Mutating a nanobody against an Alienimonas FeoA domain protein

The site on this FeoA domain protein from Alienimonas poses a mixed chemical problem. Leucines, a methionine and prolines lie among acidic side chains, an arginine and loops with exposed backbone. A binder has to cover nonpolar surface while finding partners for the polar groups that it takes away from water.

The target sequence, possibly one domain of a longer protein: MPLAPVSAPGDSDHVPCPTAQALADGTLIPLDLLRTGESGTVAEILGDAPAVHRLEELGLRIGAAVSVLREGPPALLALGSQRFCFRPDSGTMVLVALAPA

The starting nanobody: EVQLVESGGGLVQAGGSLRLSCAASGSQRDLKQFRWYRQAPGKQRELVASILLTHRPHYVDSVKGRFTISRDNAENTLYLQMNSLKPEDTAVYYCWDFNPWTTQLGYWGQGTQVTVSS

In silico complex, binder last:
Amino acid sequence: MPLAPVSAPGDSDHVPCPTAQALADGTLIPLDLLRTGESGTVAEILGDAPAVHRLEELGLRIGAAVSVLREGPPALLALGSQRFCFRPDSGTMVLVALAPA
Amino acid sequence: EVQLVESGGGLVQAGGSLRLSCAASGSQRDLKQFRWYRQAPGKQRELVASILLTHRPHYVDSVKGRFTISRDNAENTLYLQMNSLKPEDTAVYYCWDFNPWTTQLGYWGQGTQVTVSS
């Protein structure tokens, strides 16, 4: 699994969560919140291992370029030459570094 | 440690309006993305709207133009203004805030009931 586990609070003495910081400053945006015409690179995939593996089998891997052809739900995504309907699951989150407009 | 408390639900006739509030308290670290979900009887919980710290809103198609999400960062409060309500908007409405240290990736509120009569 390319996604590293997120540490619980207090596990390693006050270690900041980079994912939460990146969401707070707008560096990362959840894939399901991208608008039509936006694109970016998958930076993190959060969730339990079976759900993450299913997303990775579809091509949603860290480093993958993704574009939103139609915002959802379900969103129509482009991953290279492939098209997918993406519906968010409450137990997973795909985080995207948004490309400059 | 983070607590989310929804309020503002109630019974309203179709075409009416309600304003939901969600007050967030507790630790200030890492609490930067808010969402409203709803769950109608016998259905799965579904996203309604979300708002980022940058105030960028997102809405599902069924509520676009009728609902407005907003946030007050000084009061740490999330709002959902619901206009032109329809009977299909009847549900328990939940607020949610991101937390990657939970199995649900966030904290849930207890919910507030919205009932729209025809």

Residues are numbered sequentially along each chain, without an antibody numbering scheme. All structures here are computed, and each effect on binding is a prediction drawn from them rather than a measurement. Each candidate is made from, and compared with, the best design so far, called the parent.

1. F98->Y, in CDR3. Judged against the parent, this candidate's predicted hold on the target is looser. The binder's F98 rests against target L23, L46 and M93, whereas the tyrosine version yields no reliable bound structure. The added hydroxyl may be hard to accommodate among these nonpolar side chains. The starting design remains the parent.

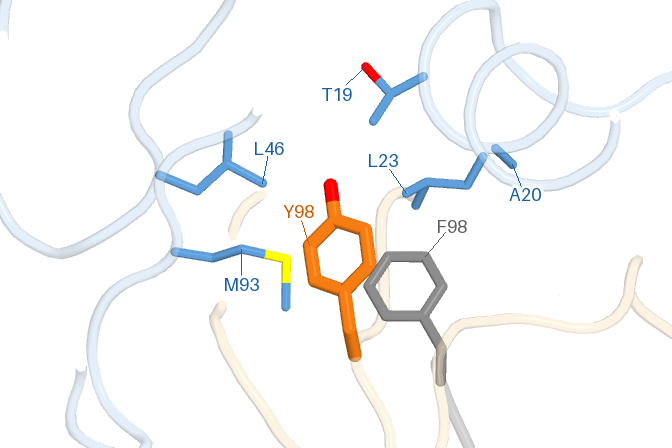
F98->Y beside target L23, L46 and M93, with the old side chain gray, the new one orange and target residues blue. These views use one predicted model apiece and draw its polar contacts as dashes; the discussion ignores those that don't recur across predictions.

2. F98->T. The target is predicted to associate less readily with this candidate than with the parent, and again no dependable pose emerges. Threonine is small and partly polar, and probably cannot replace the ring against target L23, L46 and M93. Together, the two substitutions suggest a preference for a large side chain with no polar group. F98 stays.

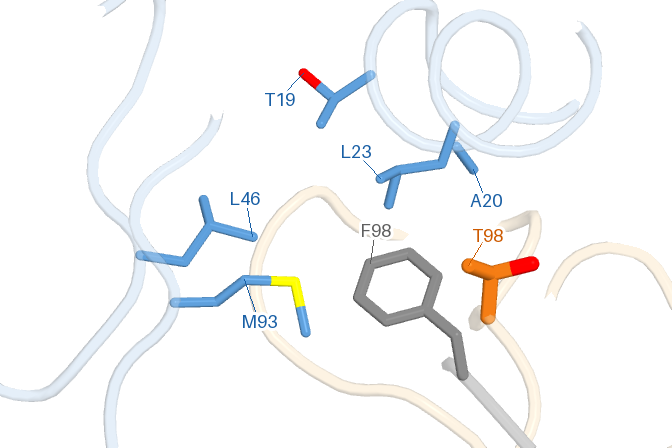
F98->T with target T19, A20, L23, L46 and M93.

3. L105->S, in CDR3. The complex is likely looser than with the parent. The binder's leucine lies against target L46, T92 and M93; with serine, the placement of the binder becomes uncertain. A short hydroxyl side chain presumably offers this largely nonpolar patch too little cover, and the mutation is dropped.

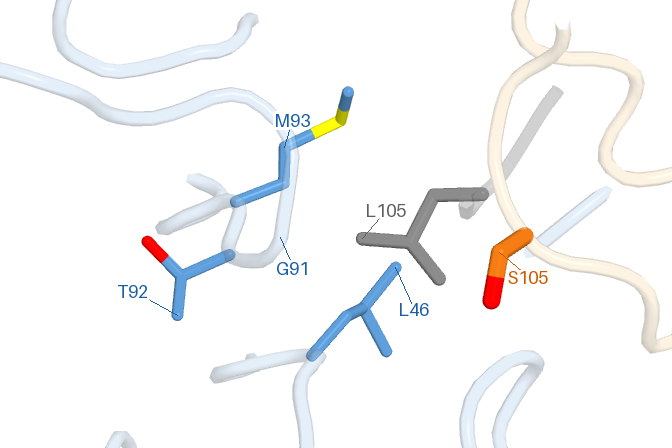
L105->S near target L46, G91, T92 and M93.

4. L52->Y, in CDR2. The computed grip on the target is weaker than the parent's. The binder's L52 meets target I29 and L33, aliphatic side chains that suit a leucine. The tyrosine candidate has no trustworthy pose, so a poor fit of the larger, polar-tipped ring is only an inference. Leucine is retained.

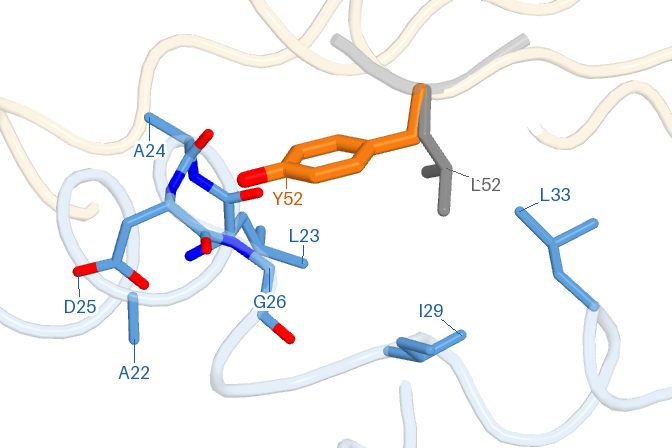
L52->Y, laid onto the parent's pose, with target L23, A24, I29 and L33.

5. R35->Q, in CDR1. This candidate is expected to bind less readily than the parent. The binder's R35 forms a salt bridge with target D32, and without it no convincing bound arrangement appears. Glutamine can donate hydrogen bonds but is shorter and neutral, which suggests that the charge or reach of arginine matters. The parent is unchanged.

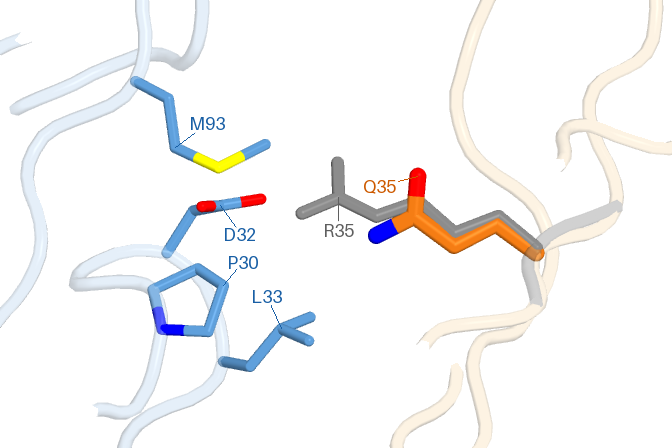
R35->Q, superposed on the parent's pose, with target P30, D32, L33 and M93.

6. H58->R, in CDR2. The complex is likely far tighter than with the parent. Histidine simply leans on target L33. Arginine keeps that contact, hydrogen bonds to the backbone of target L33 and L34, and lies against target E71 in a salt bridge. Its long arm and multiple donors appear to outweigh the like charge of nearby target R35. Elsewhere, binder Q33 gains a hydrogen bond to target D32 and binder R35 another to the backbone of D89, while binder K64 gives up its bridge to E71 and P57 its backbone bond to target R35. This candidate becomes the parent.

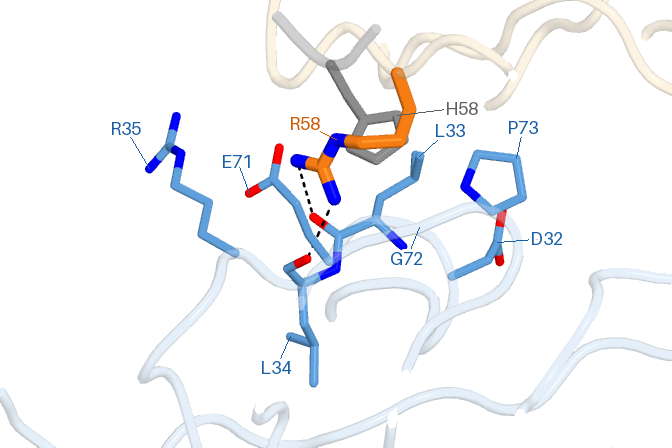
H58->R among target D32, L33, L34, R35, E71, G72 and P73.

7. D30->Y, in CDR1. The predicted hold is looser than that of the new parent. The binder's aspartate sits against target A20 in a helix, while tyrosine only grazes A24. Binder L52 also trades target L23 for L33, and binder R56 leaves I29. The larger ring seems to find no useful surface to cover, and D30 is kept.

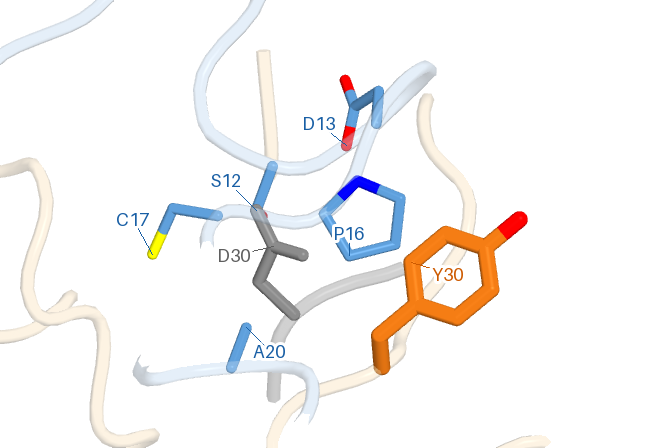
D30->Y with target D13, P16, C17 and A20.

8. L105->Q. The target is predicted to associate much less readily with this candidate. In the parent, the binder's leucine contacts target L46, G47, G91 and T92; glutamine merely brushes D48. Binder P100 and W101, in the same loop, lose target T19 and C17 respectively. As with serine, a polar side chain appears unsuited to this patch, even when it has ample length. L105 stays.

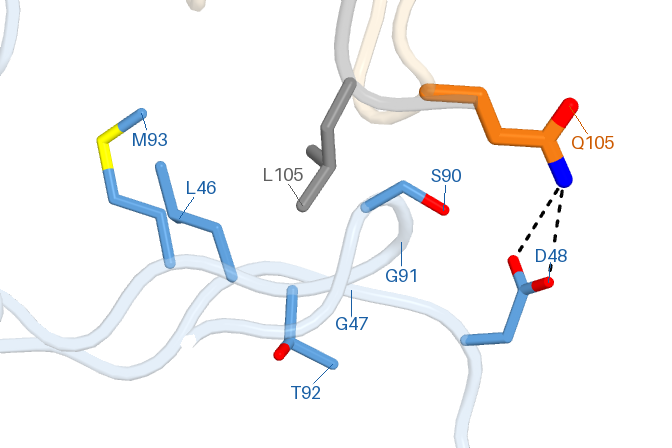
L105->Q with target L46, G47, D48, G91 and T92.

9. G106->F, in CDR3. The resulting complex is likely tighter than the parent's. Glycine makes no lasting contact, whereas phenylalanine covers target G91, T92 and M93. The pose shifts: binder R35 reaches target P88, Y37 meets S90, and W96 hydrogen bonds to the S90 backbone. In exchange, binder D30, L52 and P100 lose target A20, L23 and T19. The gain plausibly comes from both the newly buried ring and the closer approach to this target loop. The parent now carries R58 and F106.

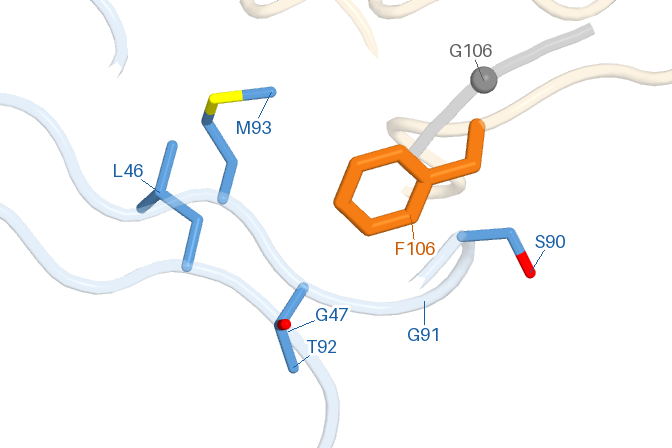
G106->F beside target S90, G91, T92 and M93.

10. P57->T, in CDR2. The modelled hold is neither firmer nor looser than the parent's. The binder's proline has no persistent partner, and threonine only skims target L33. Binder K32 and L53 pick up helix contacts at target A20 and A24, while contacts with target P88, S90 and I29 lapse. These shifts may roughly cancel, and the mutation is not carried forward.

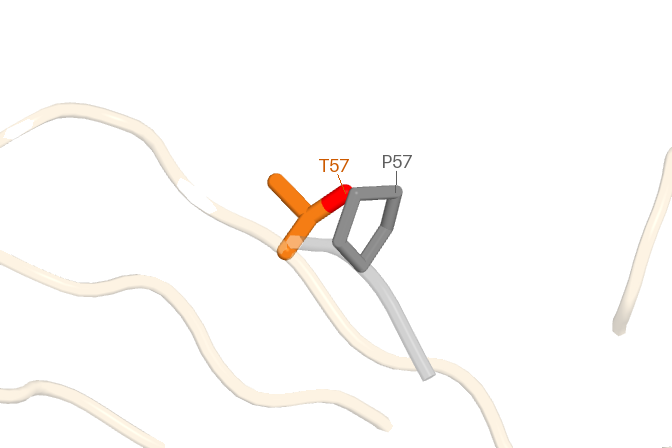
P57->T, with no target residue near enough to be drawn.

11. Y59->P, in CDR2. This candidate is predicted to associate less readily than the parent. The binder's tyrosine lightly touches target P73; proline does not, although binder V60 takes up that contact. Binder R35 also loses target P88. The contacts explain little, but proline restricts the backbone and removes its NH, which could disturb the segment bearing R58. Y59 is retained.

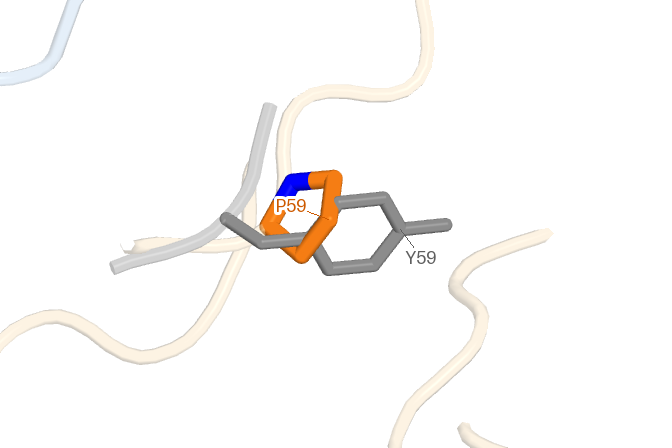
Y59->P, with the parent laid onto the new pose and no target residue close enough to draw.

12. I51->Y, in CDR2. The complex is likely looser than with the parent. The binder's isoleucine is only in marginal contact with target L33, and tyrosine has no consistent target contact. Binder R58 no longer lies snugly against target E71. Position 51 usually faces into a nanobody's fold, so the bulky ring may act indirectly by distorting CDR2. The mutation is set aside.

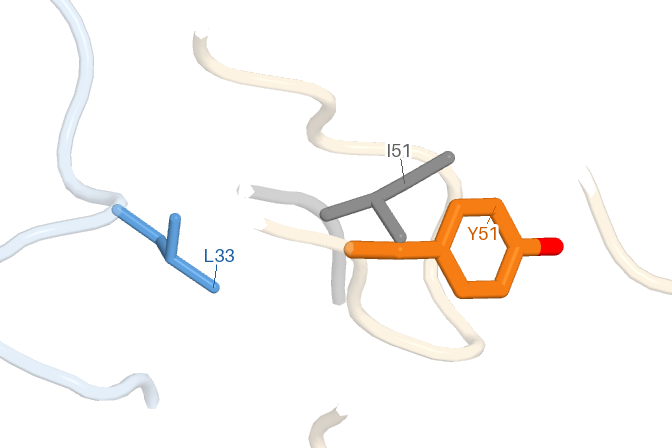
I51->Y with target L33.

13. W96->N, in CDR3. The predicted hold is far looser than the parent's. The binder's tryptophan rests on target S90 and hydrogen bonds to its backbone; the asparagine candidate settles into no credible pose. Asparagine also has a donor, but probably lacks the reach and broad surface of the indole ring. W96 stays.

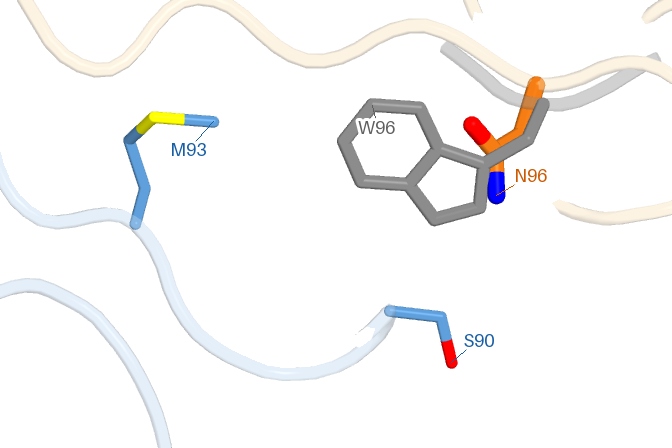
W96->N, overlaid on the parent's pose, with target S90 and M93.

14. L105->F. The target is expected to bind this candidate about as readily as the parent. In the current pose, the binder's leucine contacts target L46, and phenylalanine does the same. Alongside the serine and glutamine results on earlier parents, this suggests that the position needs sizeable nonpolar bulk but tolerates different shapes. With no gain, leucine is kept.

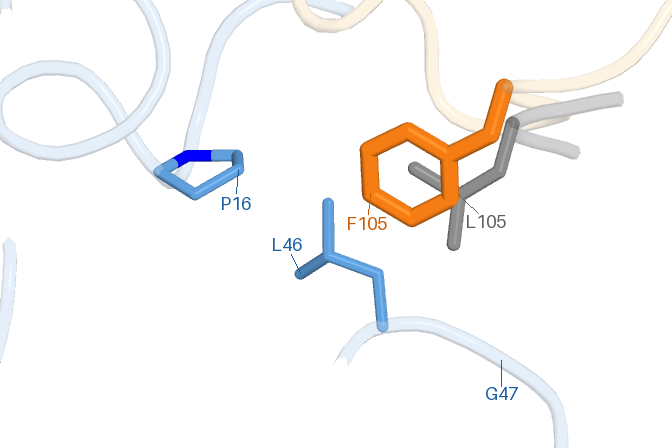
L105->F near target P16, L46 and G47.

15. R56->L, in CDR2. The complex is likely much looser than with the parent. The binder's arginine stretches along target I29, L33 and R35, hydrogen bonds to the L33 backbone and forms a salt bridge with E38. Leucine keeps only faint contact with target L33 and R35, and binder R58 loses its close fit against E71. Removing a positive charge beside target R35 apparently cannot repay the lost reach and polar bonds. R56 is retained.

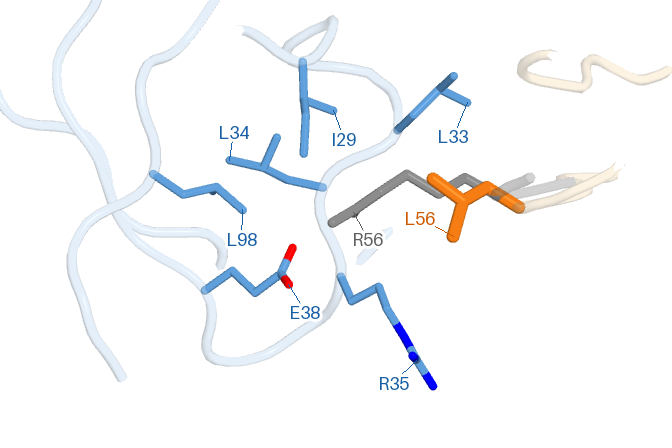
R56->L with target I29, L33, L34, R35 and E38.

16. S50->R, in CDR2. Against the parent, the computed hold is far weaker. The binder's serine scarcely reaches target D32 and L33, whereas arginine bonds to the D32 backbone, forms a salt bridge with its side chain and contacts L33. However, binder Q33, R35 and L47 lose target P30, P88 and P73 respectively. The new arginine may crowd the interface, and it adds a positive charge where binder R35 already serves D32. Attractive local bonds need not improve the whole fit, and S50 stays.

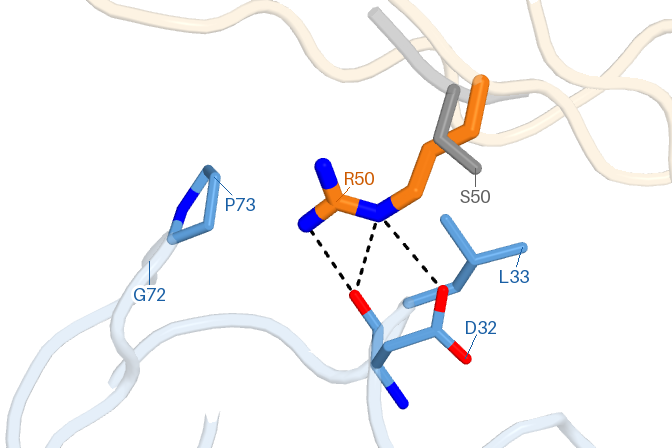
S50->R with target D32, L33, G72 and P73.

17. T103->A, in CDR3. This candidate is predicted to associate as readily as the parent. Neither side chain makes sustained contact with the target, so the binder's threonine seems to contribute little to the interface. The parent is unchanged.

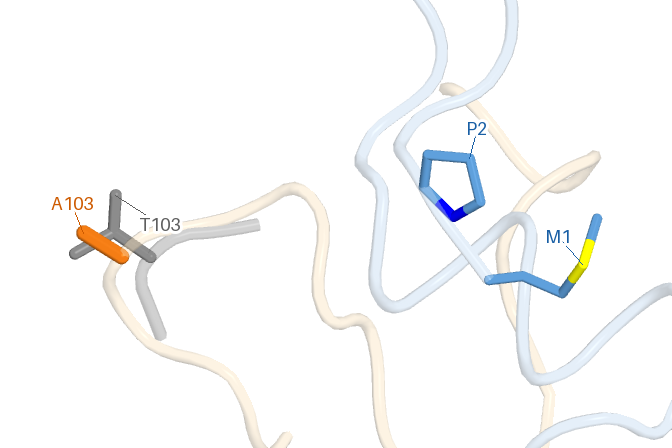
T103->A with target M1 and P2.

18. W101->T, in CDR3. The complex is likely tighter than with the parent. The binder's tryptophan contacts target A4 and P5, near the N terminus, and A20; threonine instead sits against C17. Binder K32 gains target A20, P100 regains T19 and R58 reaches G72, although binder R35 loses P88. The smaller side chain may let CDR3 settle closer to the helix. This mutation is kept.

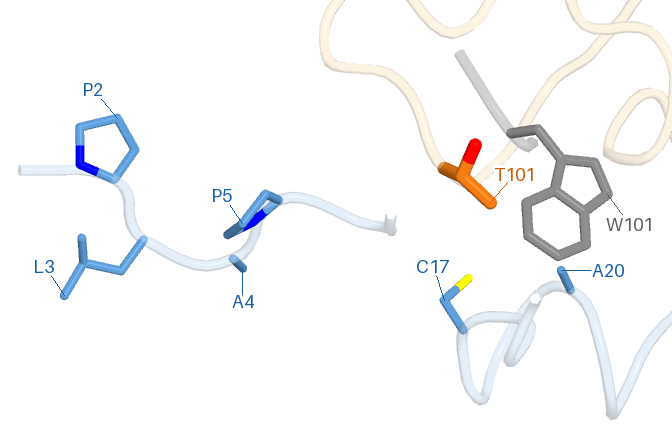
W101->T with target A4, P5, C17 and A20.

The best design overall combines H58->R, G106->F and W101->T. It is predicted to bind far better than the starting nanobody, and its interface is modelled with confidence.

Its sequence: EVQLVESGGGLVQAGGSLRLSCAASGSQRDLKQFRWYRQAPGKQRELVASILLTHRPRYVDSVKGRFTISRDNAENTLYLQMNSLKPEDTAVYYCWDFNPTTTQLFYWGQGTQVTVSS

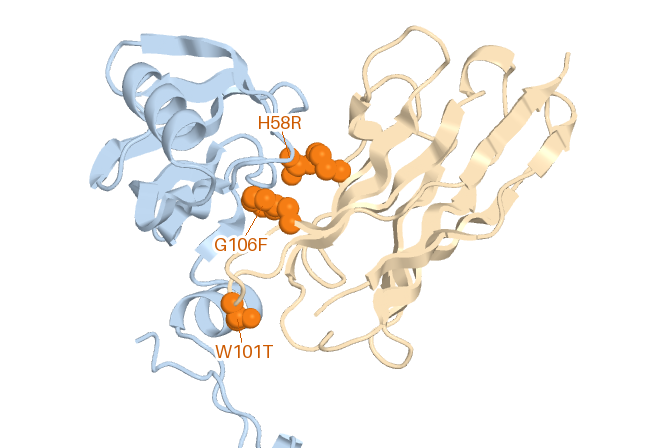
The whole final complex, with the target pale blue, the binder pale orange and the side chains that differ from the start as orange spheres.

For this target, the predictions favor long, positively charged side chains at particular binder positions: R35 for target D32, R56 for E38 and R58 for E71. Each also hydrogen bonds to target backbone in the final model. They favor nonpolar cover elsewhere, with binder F98 against target L23, L46 and M93, leucine or phenylalanine at 105 against L46, and F106 over G91 to M93. Binder W96 supplies both a broad ring and a hydrogen bond at target S90. Near target C17, threonine is preferred to tryptophan at binder position 101.

The predictions argue against polar replacements at binder positions 98 and 105, shorter neutral residues at 35, 56 and 96, tyrosine at 30, 51 or 52, proline at 59 and an extra arginine at 50. The mutations tried at 57 and 103 make little difference. Added charge or bulk is favored where it finds a partner and leaves the overall fit at least as good as before.